The target is a discoidin domain-containing protein from Actinomycetes, and the sequence here may be just one domain of it.

Target sequence: MGLRNVLGDAALPSAARAAGTYTSGPVANAGLAADVWLMVHVTAVSGTPTLNCSLEESADGSSWSAVPGSSTSQLTAAGNAVAAAAVTKNYVRVTATVAGTTPSVTFRASLLIVPE

The site is a patch of strands and neighboring loops, with aromatic and aliphatic side chains set among polar ones. The binder is a helical miniprotein of 84 residues.

Starting design: LSERTARKMKFILGLIRTVDRHPGSFEEVVREARRRFRRLARELGISEKTFRELVRFFREDPELRREFAKGLENELEEHARALA

Structure prediction before any mutation:
Amino acid sequence: MGLRNVLGDAALPSAARAAGTYTSGPVANAGLAADVWLMVHVTAVSGTPTLNCSLEESADGSSWSAVPGSSTSQLTAAGNAVAAAAVTKNYVRVTATVAGTTPSVTFRASLLIVPE
Amino acid sequence: LSERTARKMKFILGLIRTVDRHPGSFEEVVREARRRFRRLARELGISEKTFRELVRFFREDPELRREFAKGLENELEEHARALA
């Protein structure tokens, strides 16, 4: 198995989310060089929200740093966004920030890990 | 959006569209995808094993395939506009 599709447990399941920052649980990357794909699907919004999603990586599952180039285009309405970036550390996760005036965004975020 | 990442997005979108447009056995779809994208996959460093796993993955999850395609189309459209 060279691919991993992370829906539900380690990704952000579909839910309405107010202002804040949300992170998925860590997903093992086993320290292998991989392209990690982040797919975001917004089904509904209220207020005037912004949603920005990206990847973080960690050697130990506790201390996290941003994965360069991993940010999706900002979503302000129903729609889809995708990002991809190289990850080499043992763990990867999604981080999502909802902001705006009285915002709510119903979205899910999914990961696909594609080893080199 | 780097040009390498844009090429990866075009490759993935091409695979998704091949899966959408060519019903058939897994091996028939792989053969069609290989005919169209083998050179690009090699340039991107994508192994034959990974290539086949991508085709299988997209065949098995039509909803995710559709969402992925829409996101890829949006990103590639934005990239094209930034270059104009």
């Amino acid at each position: 198995m060279g691919l991993r599709n992370v829906l539900g447990d380690a990704a952000l399941p579909s839910a309405a989310r107010a202002a804040g920052t949300y992170t998925s649980g860590p997903v093992a990357n086993a320290g292998l060089a991989a392209d990690v794909w982040l797919m975001v699907h917004v089904t509904a919004v209220s207020g005037t929200p912004t949603l920005n999603c990206s990847l973080e990586e960690s050697a130990d599952g506790s201390s996290w740093s941003a994965v360069p180039g991993s940010s999706t285009s900002q979503l302000t309405a129903a729609g889809n966004a995708v990002a991809a970036a190289a990850v080499t550390k043992n763990y990867v996760r999604v981080t999502a920030t909802v902001a705006g005036t009285t915002p709510s965004v119903t979205f899910r975020a999914s990961l696909l890990i594609v080893p080199e | 959006l780097s040009e390498r990442t844009a090429r990866k997005m075009k490759f993935i979108l091409g695979l998704i569209r091949t899966v959408d447009r060519h019903p058939g056995s897994f091996e028939e779809v792989v053969r069609e995808a290989r005919r169209r994208f083998r050179r690009l996959a090699r340039e991107l460093g994508i192994s034959e094993k990974t290539f086949r796993e991508l085709v299988r993955f997209f065949r098995e999850d039509p909803e995710l395939r559709r969402e992925f395609a829409k996101g890829l189309e949006n990103e590639l459209e934005e990239h094209a506009r930034a270059l104009a």

At the start, the binder's helix 1 meets target D35 and W37, and helix 3 lies against target L3, N5 and L112. Helix 4 covers target W37, M39 and V82 and makes polar contacts with target H41, S73, N80 and R108. Every structure and outcome here is a computational prediction, and none is a laboratory measurement.

## Candidate 1: E63D

The predicted interface after E63D is plausibly as stable as before. On helix 4, E63 only grazes target R108, and the shorter aspartate has no steady contact, so there seems little to lose. The starting design remains the running best.

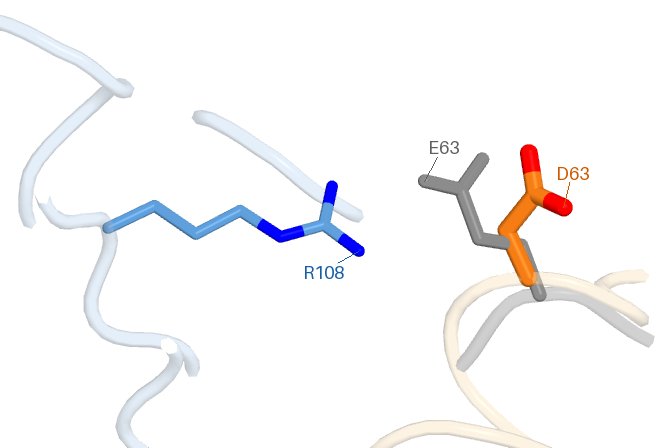
E63D beside target R108, with the old side chain gray, the new one orange and the target's residues blue. The close-ups each come from a single predicted structure, whose polar contacts are dashed; the text counts only contacts that most of the models share.

## Candidate 2: T50R

T50R is predicted to favor binding. The threonine on helix 3 just brushes target L3, V114 and P115, whereas arginine lies against P115 and hydrogen bonds to its backbone, probably thanks to its length and donor groups. Binder M9 and E75 also gain contact with target V82. T50R is carried forward.

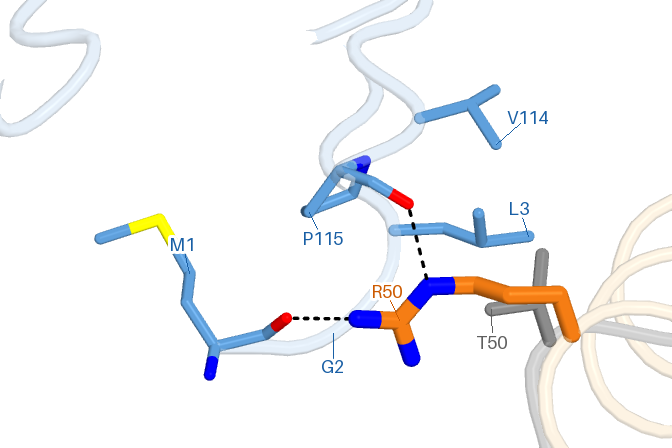
T50R with target L3, V114 and P115.

## Candidate 3: R50F

For modelled complex formation, R50F is a large loss. Phenylalanine rests against target L3, V114 and P115, but its ring cannot make the hydrogen bond, which suggests that hydrophobic contact is no substitute here. Losses elsewhere include binder F57's contact with target L112 and binder E67's salt bridge to target R108. R50 stays.

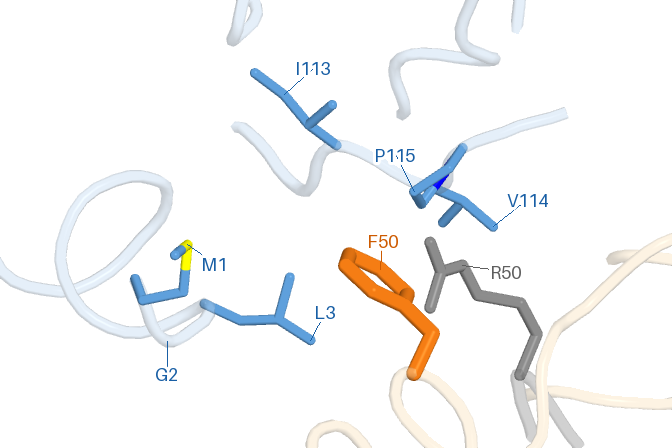
R50F with target L3, V114 and P115.

## Candidate 4: E67T

On this prediction, E67T would make binding much weaker. From helix 4, E67 touches and hydrogen bonds to target H41 and pairs with target R108. Threonine keeps only the packing against H41, and is probably too short to offer anything in exchange. E67 stays.

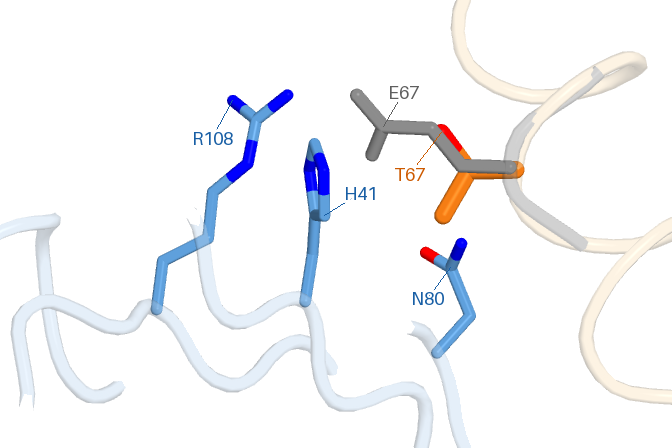
E67T with target H41, N80 and R108.

## Candidate 5: I12M

The binder with I12M is a stronger predicted hit than the running best. Both side chains reach from helix 1 to target W37, but binder M9 now also meets target A83, and binder E75 settles against target S73. The longer, flexible methionine may let the helices seat better. I12M joins T50R.

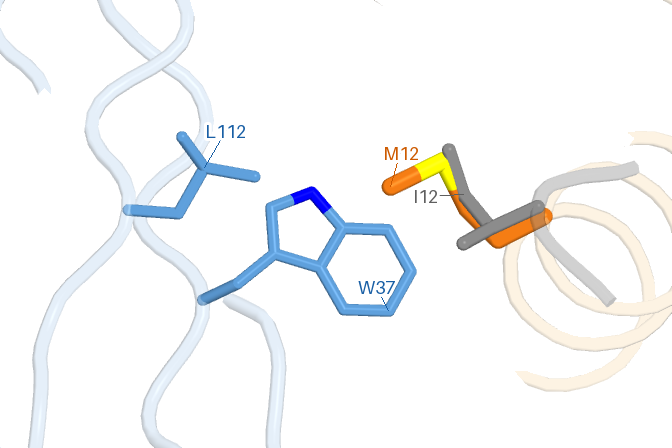
I12M with target W37 and L112.

## Candidate 6: F68Y

After F68Y, the modelled interface is plausibly more stable. This ring on helix 4 keeps its contacts with target W37 and M39 but gives up target V82 and L112. No hydrogen bond appears for the new hydroxyl, so the contacts do not explain the gain. The running best now carries T50R+I12M+F68Y.

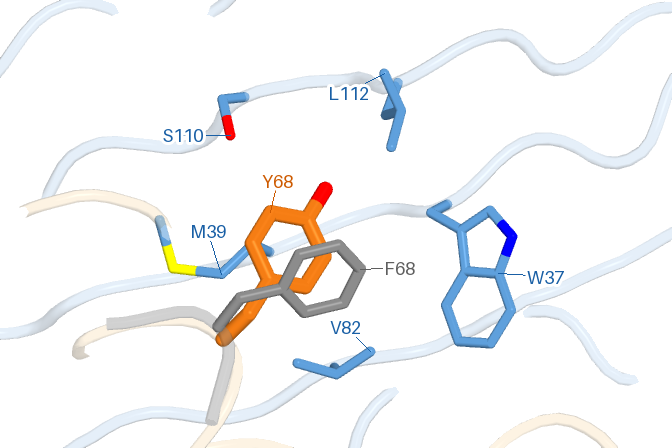
F68Y with target W37, M39, V82 and L112.

## Candidate 7: M9F

M9F is computed to be neutral for binding. On helix 1, phenylalanine covers target W37, V82 and A83 just as methionine does. This patch seems to accept either large hydrophobic side chain, and M9 stays.

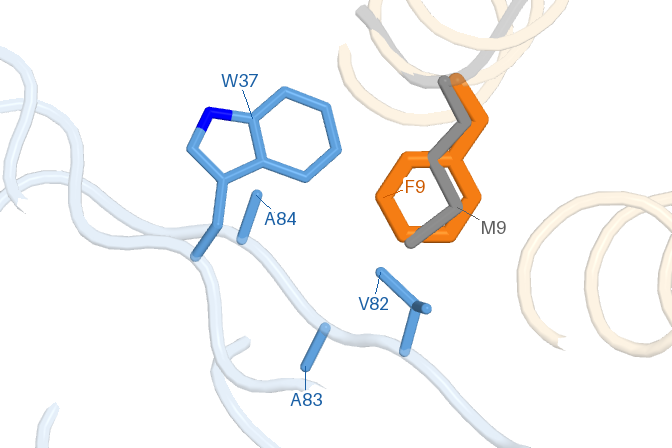
M9F with target W37, V82 and A83.

## Candidate 8: M12V

M12V brings a large predicted loss in complex formation. Valine still touches target W37, but binder Y68 no longer does. Methionine also outranks isoleucine here, so short, beta-branched side chains probably fit less well against the tryptophan. M12 stays.

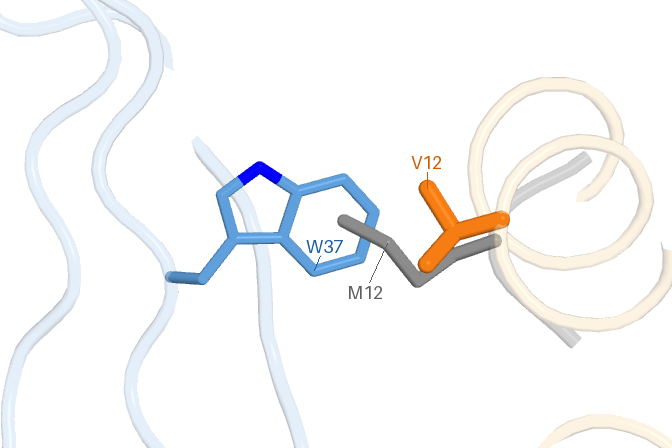
M12V with target W37.

## Candidate 9: E53Q

By this prediction, E53Q would leave binding about the same. Either residue leans from helix 3 onto target L3. Glutamine keeps the length and drops the charge, so the charge appears dispensable. The running best is unchanged.

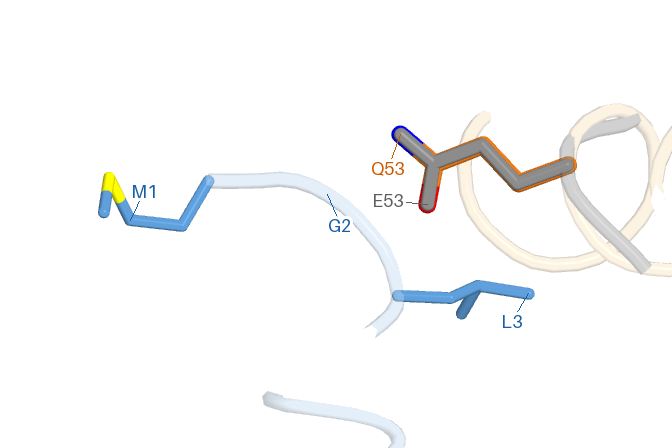
E53Q with target M1, G2 and L3.

## Candidate 10: E75N

With E75N, the binder is a weaker predicted hit than the running best. On helix 4, E75 lies against target S73 and V82, hydrogen bonding to their backbones and to the serine side chain. Asparagine keeps only the bond to V82, probably for lack of reach. Binder E78 picks up a hydrogen bond to target S73, apparently without making up the difference. E75 stays.

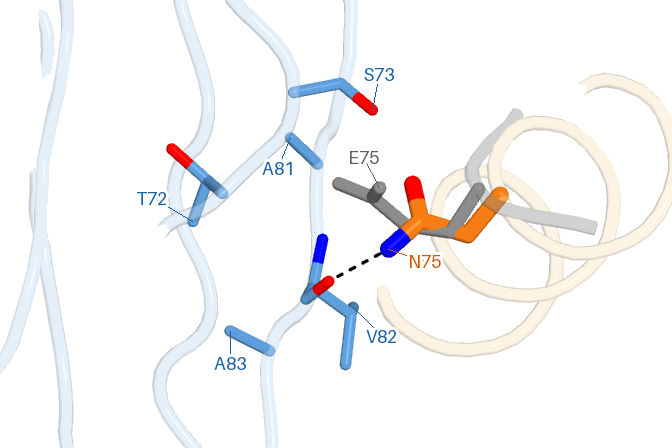
E75N with target S73 and V82.

## Candidate 11: E67L

The computed interface after E67L is plausibly as stable as before. Leucine loses the hydrogen bond to target H41 and the salt bridge to target R108, and binder Y68 slips off target W37. Yet leucine preserves the packing against target M39 and H41 and the backbone hydrogen bond to target N80 that E67 makes in the running best. Set beside threonine, tried on an earlier design, this suggests that sufficient packing can stand in for charge. E67 stays.

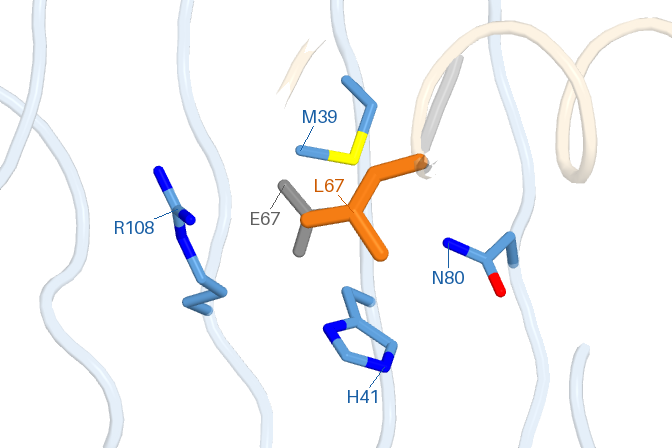
E67L with target M39, H41, N80 and R108.

## Candidate 12: E75F

E75F is predicted to be strongly unfavorable for binding. The ring only skims target V82, the hydrogen bonds to target S73 and V82 disappear, and binder Y68 loses target W37. A nonpolar ring seems poorly matched to the hydroxyl and backbone groups here, and it is not kept.

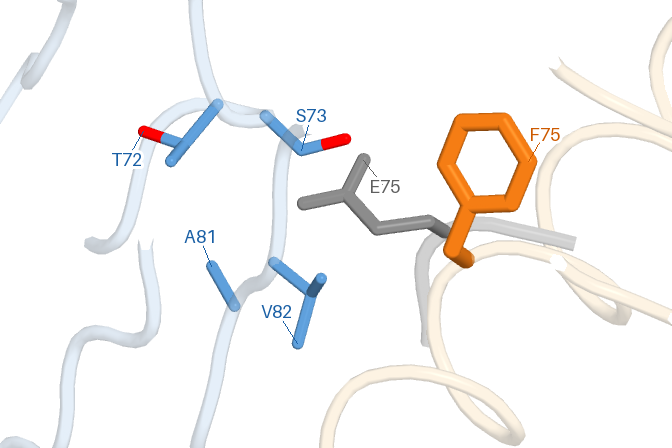
E75F with target S73 and V82.

## Candidate 13: G71F

The computed consequence of G71F is a large loss in complex formation. G71, on helix 4, lightly touches target N80, A81 and V82. The variant cannot be placed reliably on the target, so its contacts are unknown. Glycine probably allows a close approach that a ring would block, and it stays.

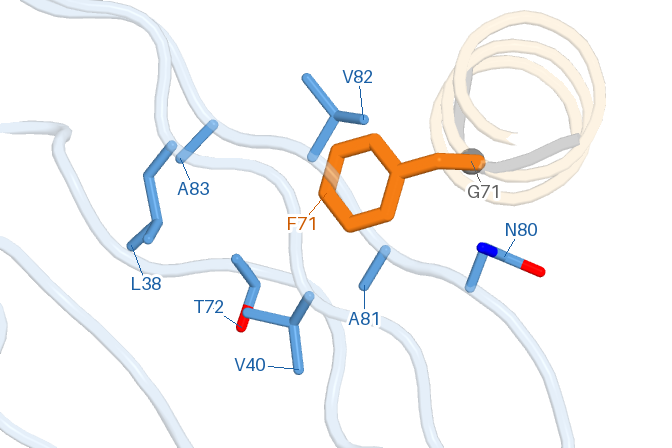
G71F laid onto the earlier design's pose, with target N80, A81 and V82.

## Candidate 14: E75K

As modelled, E75K would make little difference to binding. Lysine gives up the backbone bonds and packing but still hydrogen bonds to target S73. Gains elsewhere may compensate, including hydrogen bonds from binder E78 to target S73 and from binder E53 to the backbone of target L3. Length and polarity seem to matter more here than the sign of the charge. E75 stays.

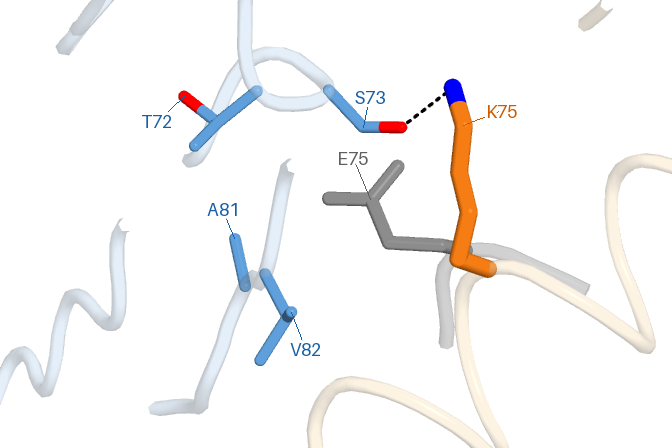
E75K with target S73 and V82.

## Candidate 15: L64D

The binder with L64D is predicted to be a hit comparable to the running best. The leucine on helix 4 makes only glancing contacts, while aspartate hydrogen bonds to target N5 and forms a salt bridge with target R108. Binder E67 meanwhile loses its polar links to target H41 and R108 and gains one to target N80. This looks like an even trade, and L64 stays.

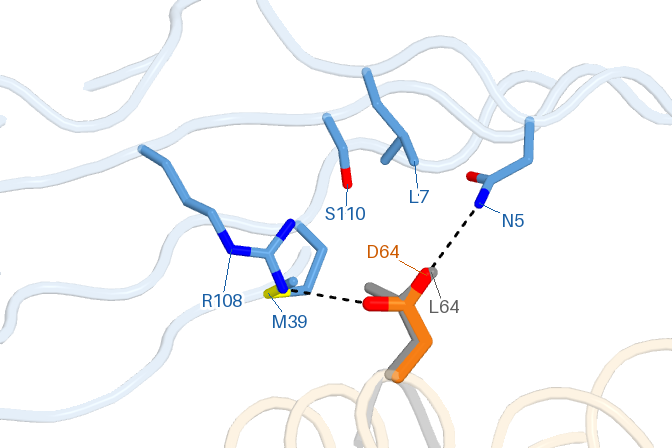
L64D with target N5, M39 and R108.

## Candidate 16: Y68I

After Y68I, the predicted interface is plausibly far less stable. Isoleucine holds target M39 but loses target W37, and binder E67 loses M39. A short, branched side chain probably cannot span the surface that the ring covers. Y68 stays.

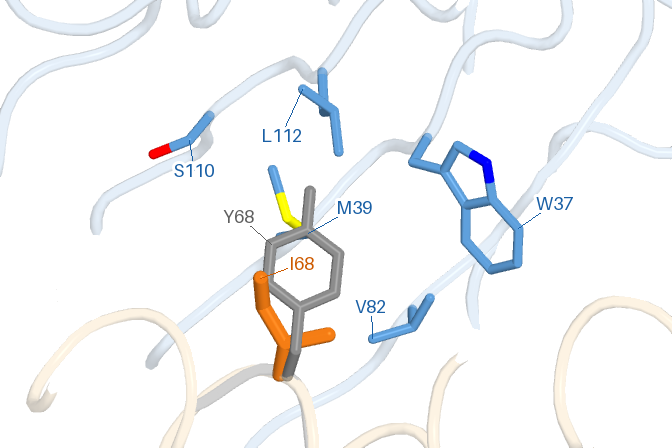
Y68I with target W37 and M39.

## Candidate 17: Y68M

Y68M is expected to be unfavorable for binding. Methionine reaches both target W37 and M39, which may explain why it costs less than isoleucine. Target M39 trades binder E67 for binder L64, and binder R50 loses target V114. A flat, rigid ring may support the surrounding contacts better, and Y68 is retained.

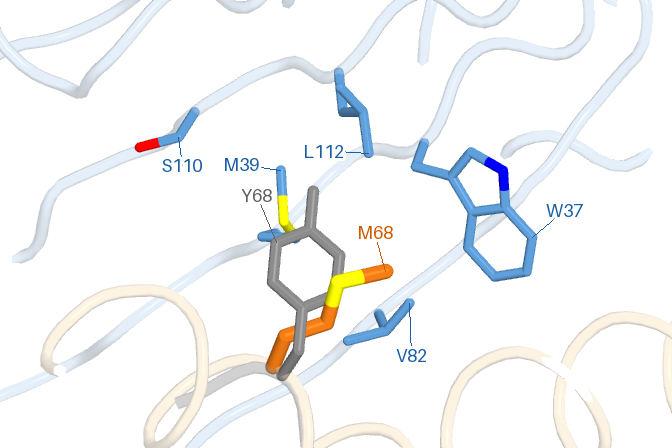
Y68M with target W37 and M39.

## Candidate 18: E53N

On this prediction, E53N would weaken binding. Asparagine leaves target L3 for target V114 and the backbone of P115. Binder R50 loses its hold on P115 and binder L54 loses L3, although binder S47 and K49 gain target E116. Since glutamine is tolerated, the shorter reach is a likelier cause than the missing charge. E53 stays.

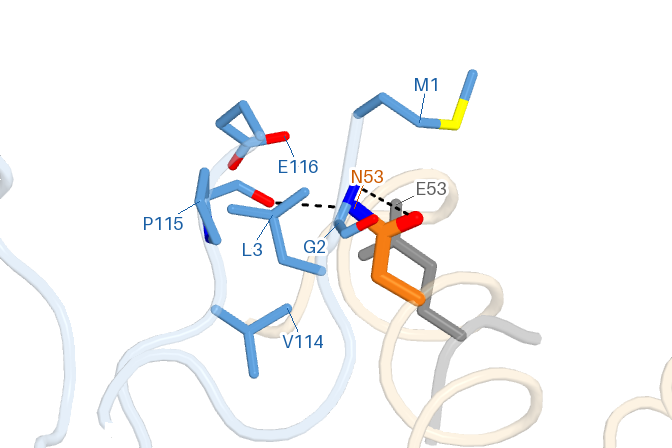
E53N with target L3, V114, P115 and E116.

## What the target favors

The best design overall carries T50R+I12M+F68Y. It ranks far above the start, and its interface is predicted with confidence.

Final design: LSERTARKMKFMLGLIRTVDRHPGSFEEVVREARRRFRRLARELGISEKRFRELVRFFREDPELRREYAKGLENELEEHARALA

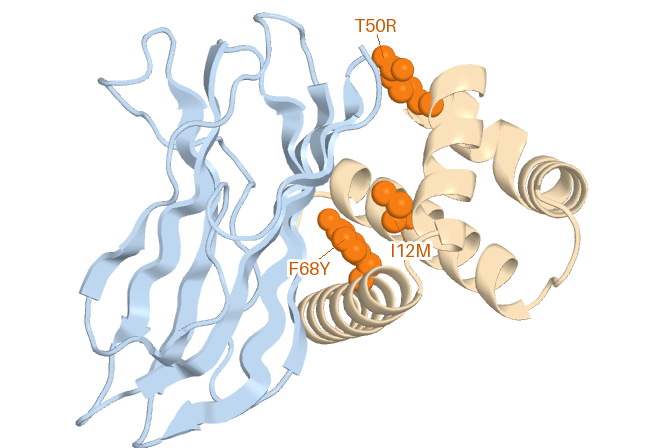
The final complex, with the target pale blue, the binder pale orange and the side chains of binder M12, R50 and Y68 as orange spheres.

The predictions favor a binder that covers target W37, M39 and V82 with sizeable, mostly hydrophobic side chains. That means methionine at binder position 12, methionine or phenylalanine at 9, and an aromatic ring, preferably tyrosine, at 68. Valine at 12 and isoleucine at 68 are costly, as is a bulky ring in place of binder G71.

Around that patch, the predictions reward reach. Binder position 50 does best with arginine, which bonds to the backbone of target P115. Position 75 suits glutamate or lysine, long and polar enough to engage target S73, and position 53 suits glutamate or glutamine against target L3. Position 67 takes glutamate or leucine against target M39 and H41. The choices to avoid are phenylalanine at 50 or 75, asparagine at 53 or 75, and threonine at 67.

Binder K8 also pairs with target D35, binder L54 and F57 cover target L3, binder K70 and N74 meet target N80, and binder L72 rests on target V82. No candidate varies these positions, so their preferences remain untested.